# Side-chain replacements in a minibinder for a RimJ/RimL acetyltransferase

The target is a protein N-acetyltransferase of the RimJ/RimL family, from the Terrabacteria group. Its binding site combines an exposed strand edge, a sheet surface rich in acidic residues, and neighbouring loops with hydrophobic side chains.

Target sequence: MNEQRKIRIRQNNLTIRSAEVTDAEQLTTWWNDGTVMEHAGFPNGLNQSLEETIEQIKSNERRLSQICIIEVSSIPMGEMSYSIGNRYAEIGIKICDVSYQNQGLGKKFIELLIDFLFTNEVLNYAVPIDKIVLDTNLKNERARHVYEEIGFMKVRVNEDAWEDQLGQMQSSVDYEMTRERYGLCRKEW

Starting binder, 65 residues: MRKVLIVRLKNGSVIRFKIDRASAESLVRRVQRHYRAGLILSLATNDPNARVYEEDGEVKLEIFD

Modelled complex:
Amino acid sequence: MNEQRKIRIRQNNLTIRSAEVTDAEQLTTWWNDGTVMEHAGFPNGLNQSLEETIEQIKSNERRLSQICIIEVSSIPMGEMSYSIGNRYAEIGIKICDVSYQNQGLGKKFIELLIDFLFTNEVLNYAVPIDKIVLDTNLKNERARHVYEEIGFMKVRVNEDAWEDQLGQMQSSVDYEMTRERYGLCRKEW
Amino acid sequence: MRKVLIVRLKNGSVIRFKIDRASAESLVRRVQRHYRAGLILSLATNDPNARVYEEDGEVKLEIFD
């Protein structure tokens, strides 16, 4: 089994890098914070131990996925992830430090990751990535606006798709960007 | 009766995903996130026309007519 290569992507003062075991305390704090995890279905947080987070980081290093730390001027302020499926990549982002929210940073980090996924020669060598997909909570209007502004296309609204940690019904919106769409949208970034 | 995929997590939480053929890809991706994270205790469904299982380290969902 091939080991997933770690990444480090920089543009100006923005960094996306693979999480290391030394990041586990930060990730555990964020993932146990209900305000960070609310739209993922965990309004009370994951209730996860440090040891469980360490194992999660190690497990992802052996799979076609990456848990990443995002940084502004070398200060960790959130996490991103990607997973490679059959001709697609799925992505996610959480700006976990509230002082960095609502500043256009999410858009910049997403654009940077999209560039990497569609243009990285190793990832695209045998089977190219044809599209990038994601979903977000229907009520997360800020995230939906950002994805649409970047150029993602809304594929489906999944009404009452799942019952969250508190028993409340949640709805999601599926978005995708094809490689062709990326070629058009990238010109506007 | 609503047809659901029932995800029991190690932390005691239960998440119930509606089974819908049109959104099955999205459903599987969301469940797969919890699976990759090592959070899942068990998977089950109340839909006699669906099957959930693990294959090659991934969660699979099949929906039959």

The binder's second strand pairs with the target's backbone at A161 and E163, while its first helix lies across the target's acidic E90, D135 and D174. All structures and binding effects here, however plausible, are computed predictions rather than measurements.

Each candidate makes replacements in the parent sequence, the best binder so far, and is compared with it.

## R2→N/R29→Y

Problem: The binder's loop residue R2 forms a salt bridge with target E163 and touches M169. In the helix, R29 rests on target Y88, E90 and V133. Does R2→N/R29→Y hurt binding?

Solution: Yes, it is predicted to hurt. The binder cannot be placed reliably, so its new contacts are unknown. Losing two positive charges near acidic partners may be responsible, but neither replacement can be singled out.

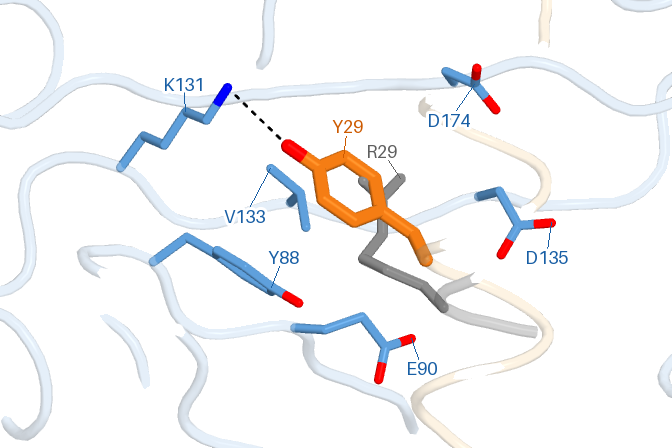
R29→Y, with the old side chain gray, the new one orange, and target residues including Y88, E90 and V133 blue. Dashes in these pictures mark polar contacts in a single prediction; the text follows the consensus of the predictions, so the two can differ.

## R30→M

Problem: The binder's helix residue R30 forms a salt bridge with target D135 and leans on W162. Is R30→M likely to make the binder stickier?

Solution: No, predicted binding is about the same, and the parent sequence stays. M30 keeps the W162 contact and gives up D135, suggesting that this salt bridge contributes little overall.

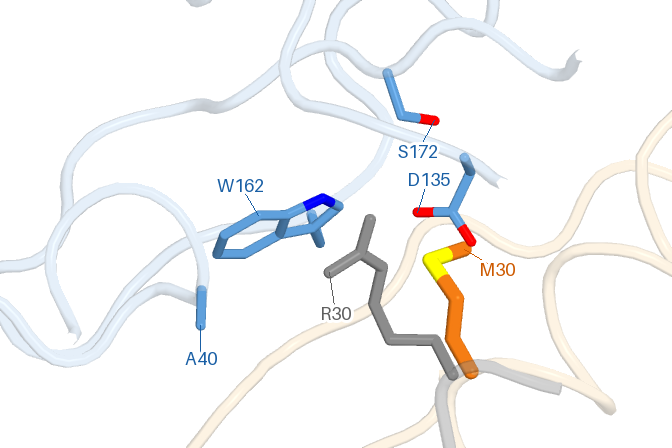
R30→M with target D135 and W162.

## S23→Y/R30→Q

Problem: In the binder's helix, S23 touches target R156, and R30 meets target D135 and W162. Should S23→Y/R30→Q be avoided?

Solution: No, it greatly boosts predicted binding, and this candidate becomes the parent sequence. Y23 lies against target N158 and A161, while Q30 touches D135 without a salt bridge. Target R156 trades its salt bridge with binder D20 for a hydrogen bond to the backbone of binder A22. The tyrosine ring plausibly covers surface that serine cannot reach, though this pair alone cannot divide the credit.

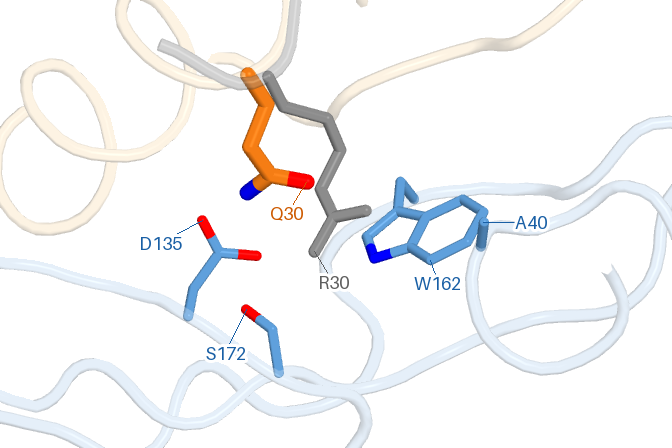
R30→Q with target D135 and W162.

## R2→Y/Q30→L

Problem: Binder R2 contacts target E163, M169 and the backbone of D160, while binder Q30 touches target D135. If the R2→Y/Q30→L variant were made, would it lose grip?

Solution: Yes, its grip is expected to loosen sharply, and no dependable bound structure emerges. Tyrosine cannot reproduce arginine's salt bridge, and leucine offers aspartate no polar partner. Either could contribute.

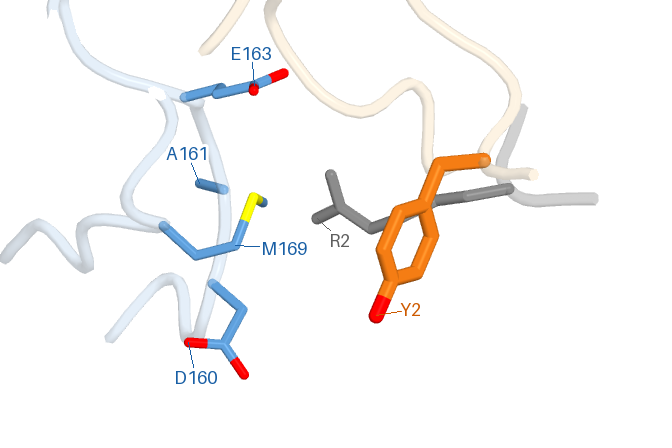
R2→Y with target D160, E163 and M169.

## K18→D/R29→L

Problem: The binder's strand residue K18 hydrogen-bonds to the target's backbone at E159 and A161. Binder R29 lies on target Y88 and V133 and pairs with E90. Does K18→D/R29→L hurt binding?

Solution: Yes, predicted binding suffers badly. The binder's position is too uncertain to read contacts from, but removing two positive charges and adding a negative one probably suits this acidic site poorly.

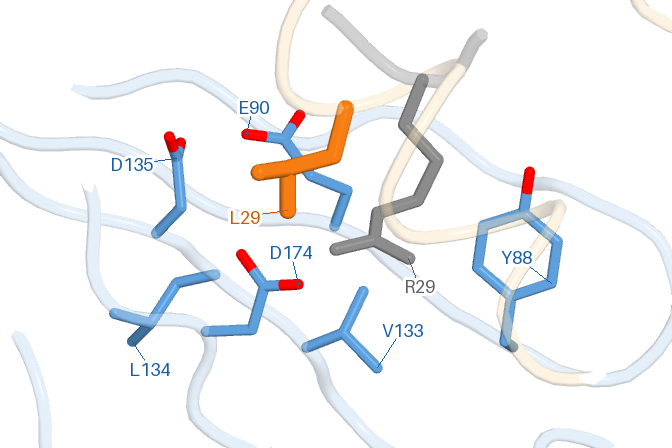
R29→L with target Y88, E90 and V133.

## Y23→R

Problem: The binder's helix residue Y23 covers target N158 and A161. Is Y23→R likely to make the binder stickier?

Solution: No, it is predicted to be far less sticky. R23 reaches the same two residues, but binder K18 loses its hydrogen bond to target E159. A flat ring may fit here better than a flexible, positive chain, especially with target R156 nearby.

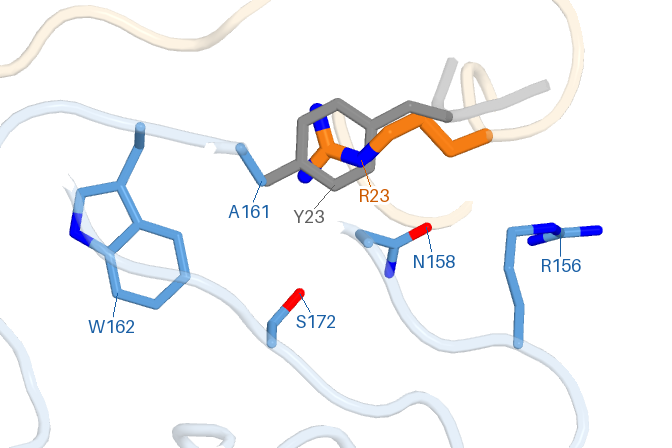
Y23→R with target R156, N158 and A161.

## L5→V/F17→Y

Problem: L5, in the binder's first strand, has no lasting contact with the target. F17, in the second, rests on target W162. Should L5→V/F17→Y be avoided?

Solution: No, it boosts predicted binding, and both replacements enter the parent sequence. Y17 still rests on W162, and V5 gains no steady partner, so the contacts do not explain the improvement or show which replacement brings it.

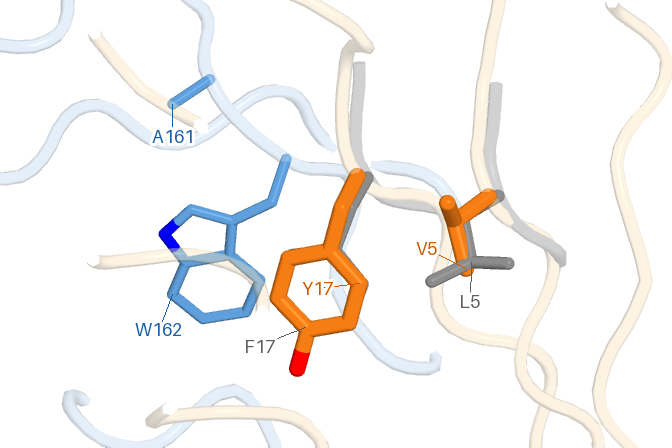
L5→V/F17→Y with target A161 and W162.

## R16→L/S26→R

Problem: The binder's strand residue R16 holds target E163 by backbone pairing and a salt bridge. In the helix, S26 hydrogen-bonds to target D174. If the R16→L/S26→R variant were made, would it lose grip?

Solution: Yes, its modelled grip loosens greatly. L16 keeps the backbone pairing but loses the salt bridge. R26 forms one with D174, yet sits near the target's positive R156, and binder Y23 shifts off target N158 and A161. Crowding, repulsion and the lost charge pair could all play a part.

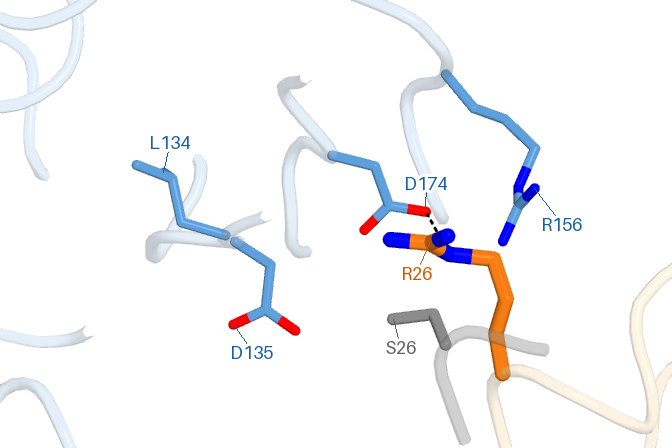
S26→R with target D135, R156 and D174.

## I15→N/R33→N

Problem: The binder's strand residue I15 sits against target D164 and Q165. Its helix residue R33 forms salt bridges with target E90 and D135. Does I15→N/R33→N hurt binding?

Solution: Yes, the predicted loss is large. N15 touches target W162 instead, and N33 hydrogen-bonds to target S83 and E90. These contacts apparently cannot make up for the combined loss of nonpolar packing and two salt bridges.

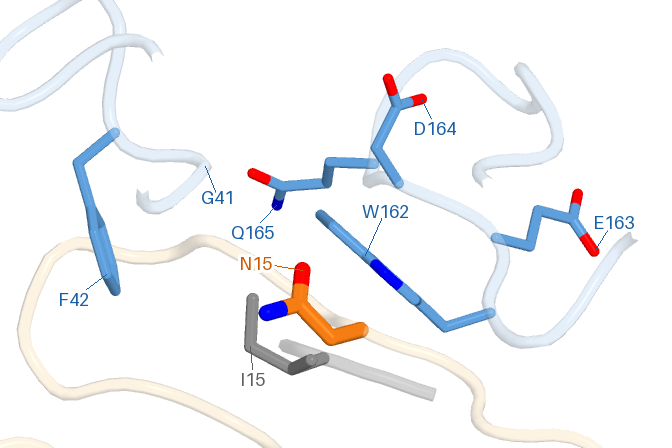
I15→N with target W162, D164 and Q165.

## S26→N

Problem: The binder's small helix residue S26 hydrogen-bonds to target D174. Is S26→N likely to make the binder stickier?

Solution: No, it is expected to be much less sticky. N26 hydrogen-bonds to target D135 and D174 and touches N158, but binder A22 and R29 lose their packing against target R156 and Y88, respectively. The larger side chain may gain its contacts by unseating the helix.

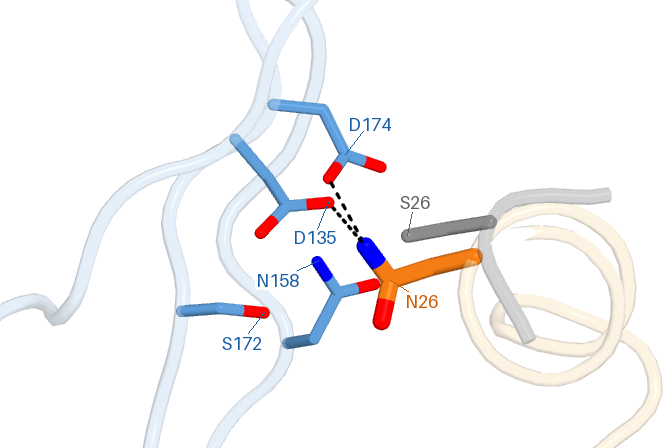
S26→N with target D135, N158 and D174.

## R33→K/A37→T

Problem: In the binder's helix, R33 bridges target E90 and D135, while A37 only grazes target Q56. Should R33→K/A37→T be avoided?

Solution: Yes, predicted binding drops. T37 settles against Q56, and K33 keeps only the E90 salt bridge. Arginine's broad charged tip probably spans two acids better than lysine's, although threonine may share the blame.

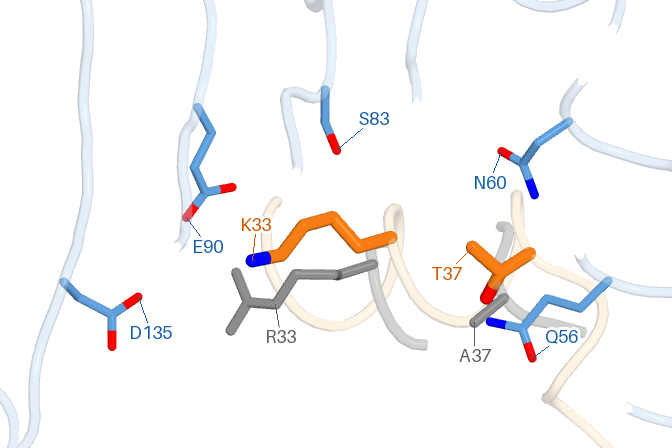
R33→K/A37→T with target Q56, E90 and D135.

## I15→L

Problem: I15, in the binder's pairing strand, touches target D164 and Q165. If the I15→L variant were made, would it lose grip?

Solution: No, its grip is predicted to tighten, and L15 joins the parent sequence. Its partners are unchanged, so they offer no explanation. Leucine branches farther from the backbone and may simply fit more comfortably.

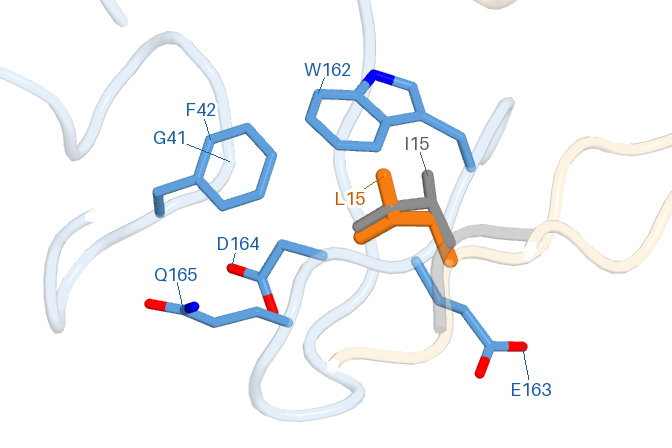
I15→L with target F42, D164 and Q165.

## Y17→L

Problem: The binder's strand residue Y17 lies against target W162. Does Y17→L hurt binding?

Solution: Yes, computed binding falls steeply. L17 still touches W162, but binder R2, L15 and Q30 lose their packing with target M169, Q165 and D135, respectively. An aromatic ring against the tryptophan may help position the whole interface.

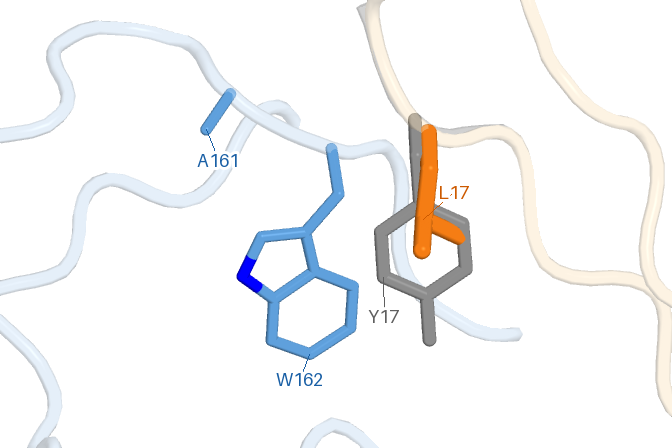
Y17→L with target A161 and W162.

## Y17→L/Y23→S

Problem: Binder Y17 meets target W162, and binder Y23 covers target N158 and A161. Is Y17→L/Y23→S likely to make the binder stickier?

Solution: No, it is predicted to be far less sticky. L17 stays on W162, S23 only hydrogen-bonds to N158, and binder R16 loses its salt bridge with target E163. Y17→L is very costly by itself, so serine's share is unclear.

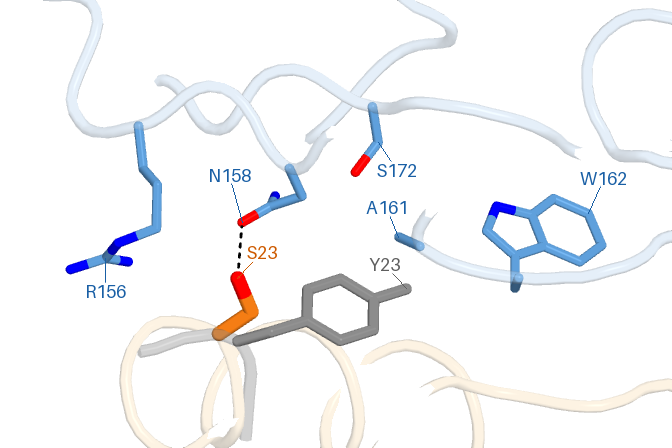
Y23→S with target N158, A161 and W162.

## S26→K

Problem: From the binder's helix, S26 makes a hydrogen bond to the target's acidic D174. Should S26→K be avoided?

Solution: Yes, predicted binding drops sharply, despite new salt bridges to target D135 and D174. Binder Y23 leaves target N158 and A161, and binder A22 loses its backbone hydrogen bond to target R156. As with arginine and asparagine, extra bulk here seems to disturb the neighbours.

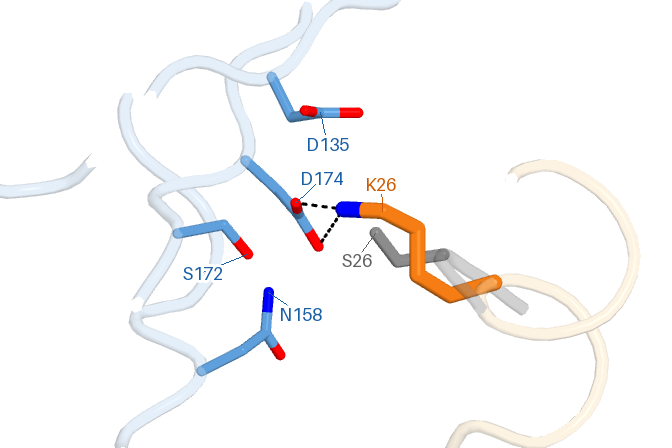
S26→K with target D135, N158 and D174.

## Y17→F/Y23→S

Problem: The binder's Y17 rests on target W162, and its Y23 on target N158 and A161. If the Y17→F/Y23→S variant were made, would it lose grip?

Solution: Yes, its grip is expected to loosen. F17 keeps W162 and S23 hydrogen-bonds to N158, while binder R29 loses its contact with target Y88 and its salt bridge with E90. The loss is milder than for Y17→L/Y23→S, which suggests a preference for a ring at position 17.

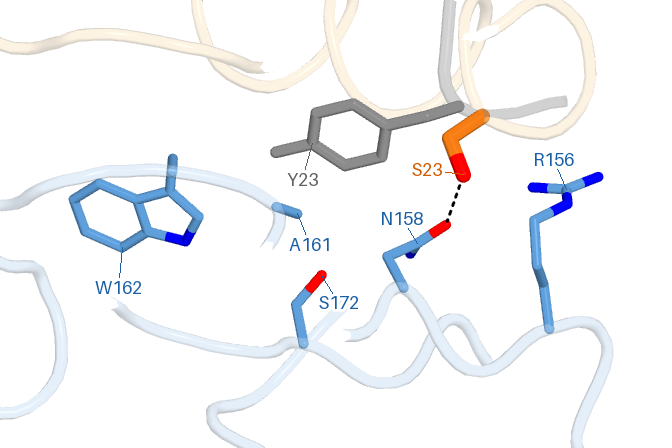
Y23→S with target R156, N158 and A161.

## R36→S

Problem: The binder's helix residue R36 sits near another positive charge, target R63. Does R36→S hurt binding?

Solution: No, predicted binding is essentially unchanged, and the parent sequence stays. The backbone of S36 hydrogen-bonds to R63. The like charges probably cost little, perhaps because water screens them.

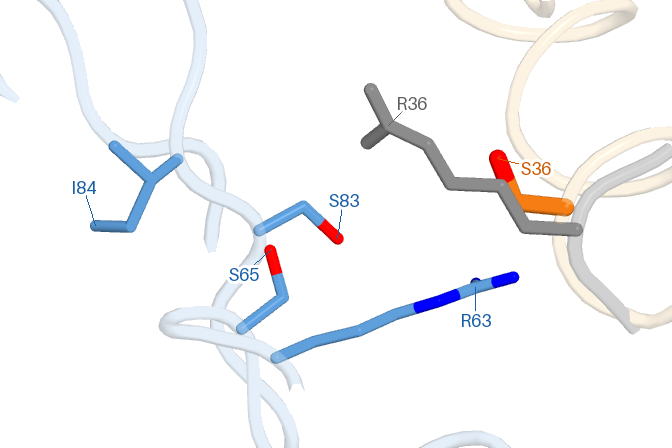
R36→S with target R63, S65 and S83.

## The final sequence and what the target wants

The best candidate carries L5→V/I15→L/F17→Y/S23→Y/R30→Q. Its interface is modelled with confidence, and it is predicted to bind far better than the starting binder.

Final sequence: MRKVVIVRLKNGSVLRYKIDRAYAESLVRQVQRHYRAGLILSLATNDPNARVYEEDGEVKLEIFD

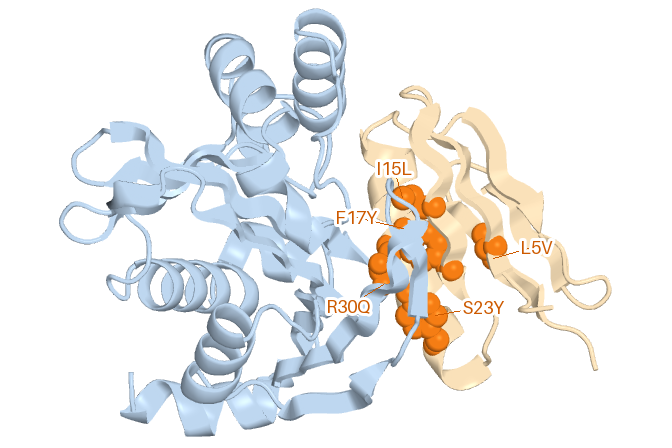
The final complex, with the target pale blue, the binder pale orange, and side chains that differ from the start as orange spheres.

Along the binder's pairing strand, the predictions favor leucine at 15 beside target D164 and Q165, and an aromatic ring at 17 against target W162. On the helix, they favor tyrosine at 23 over target N158 and A161, and a small serine at 26 facing target D174.

They also favor keeping the binder's R2, R16 and K18 along the target's acidic strand edge, R29 at target E90, and R33 between target E90 and D135, although this evidence comes only from paired replacements. Binder positions 30 and 36 can do without arginine.

The replacements to avoid, according to the predictions, are those that remove the ring at 17 or 23, strip away those five positive charges, or enlarge position 26, even when the larger side chain adds hydrogen bonds or salt bridges.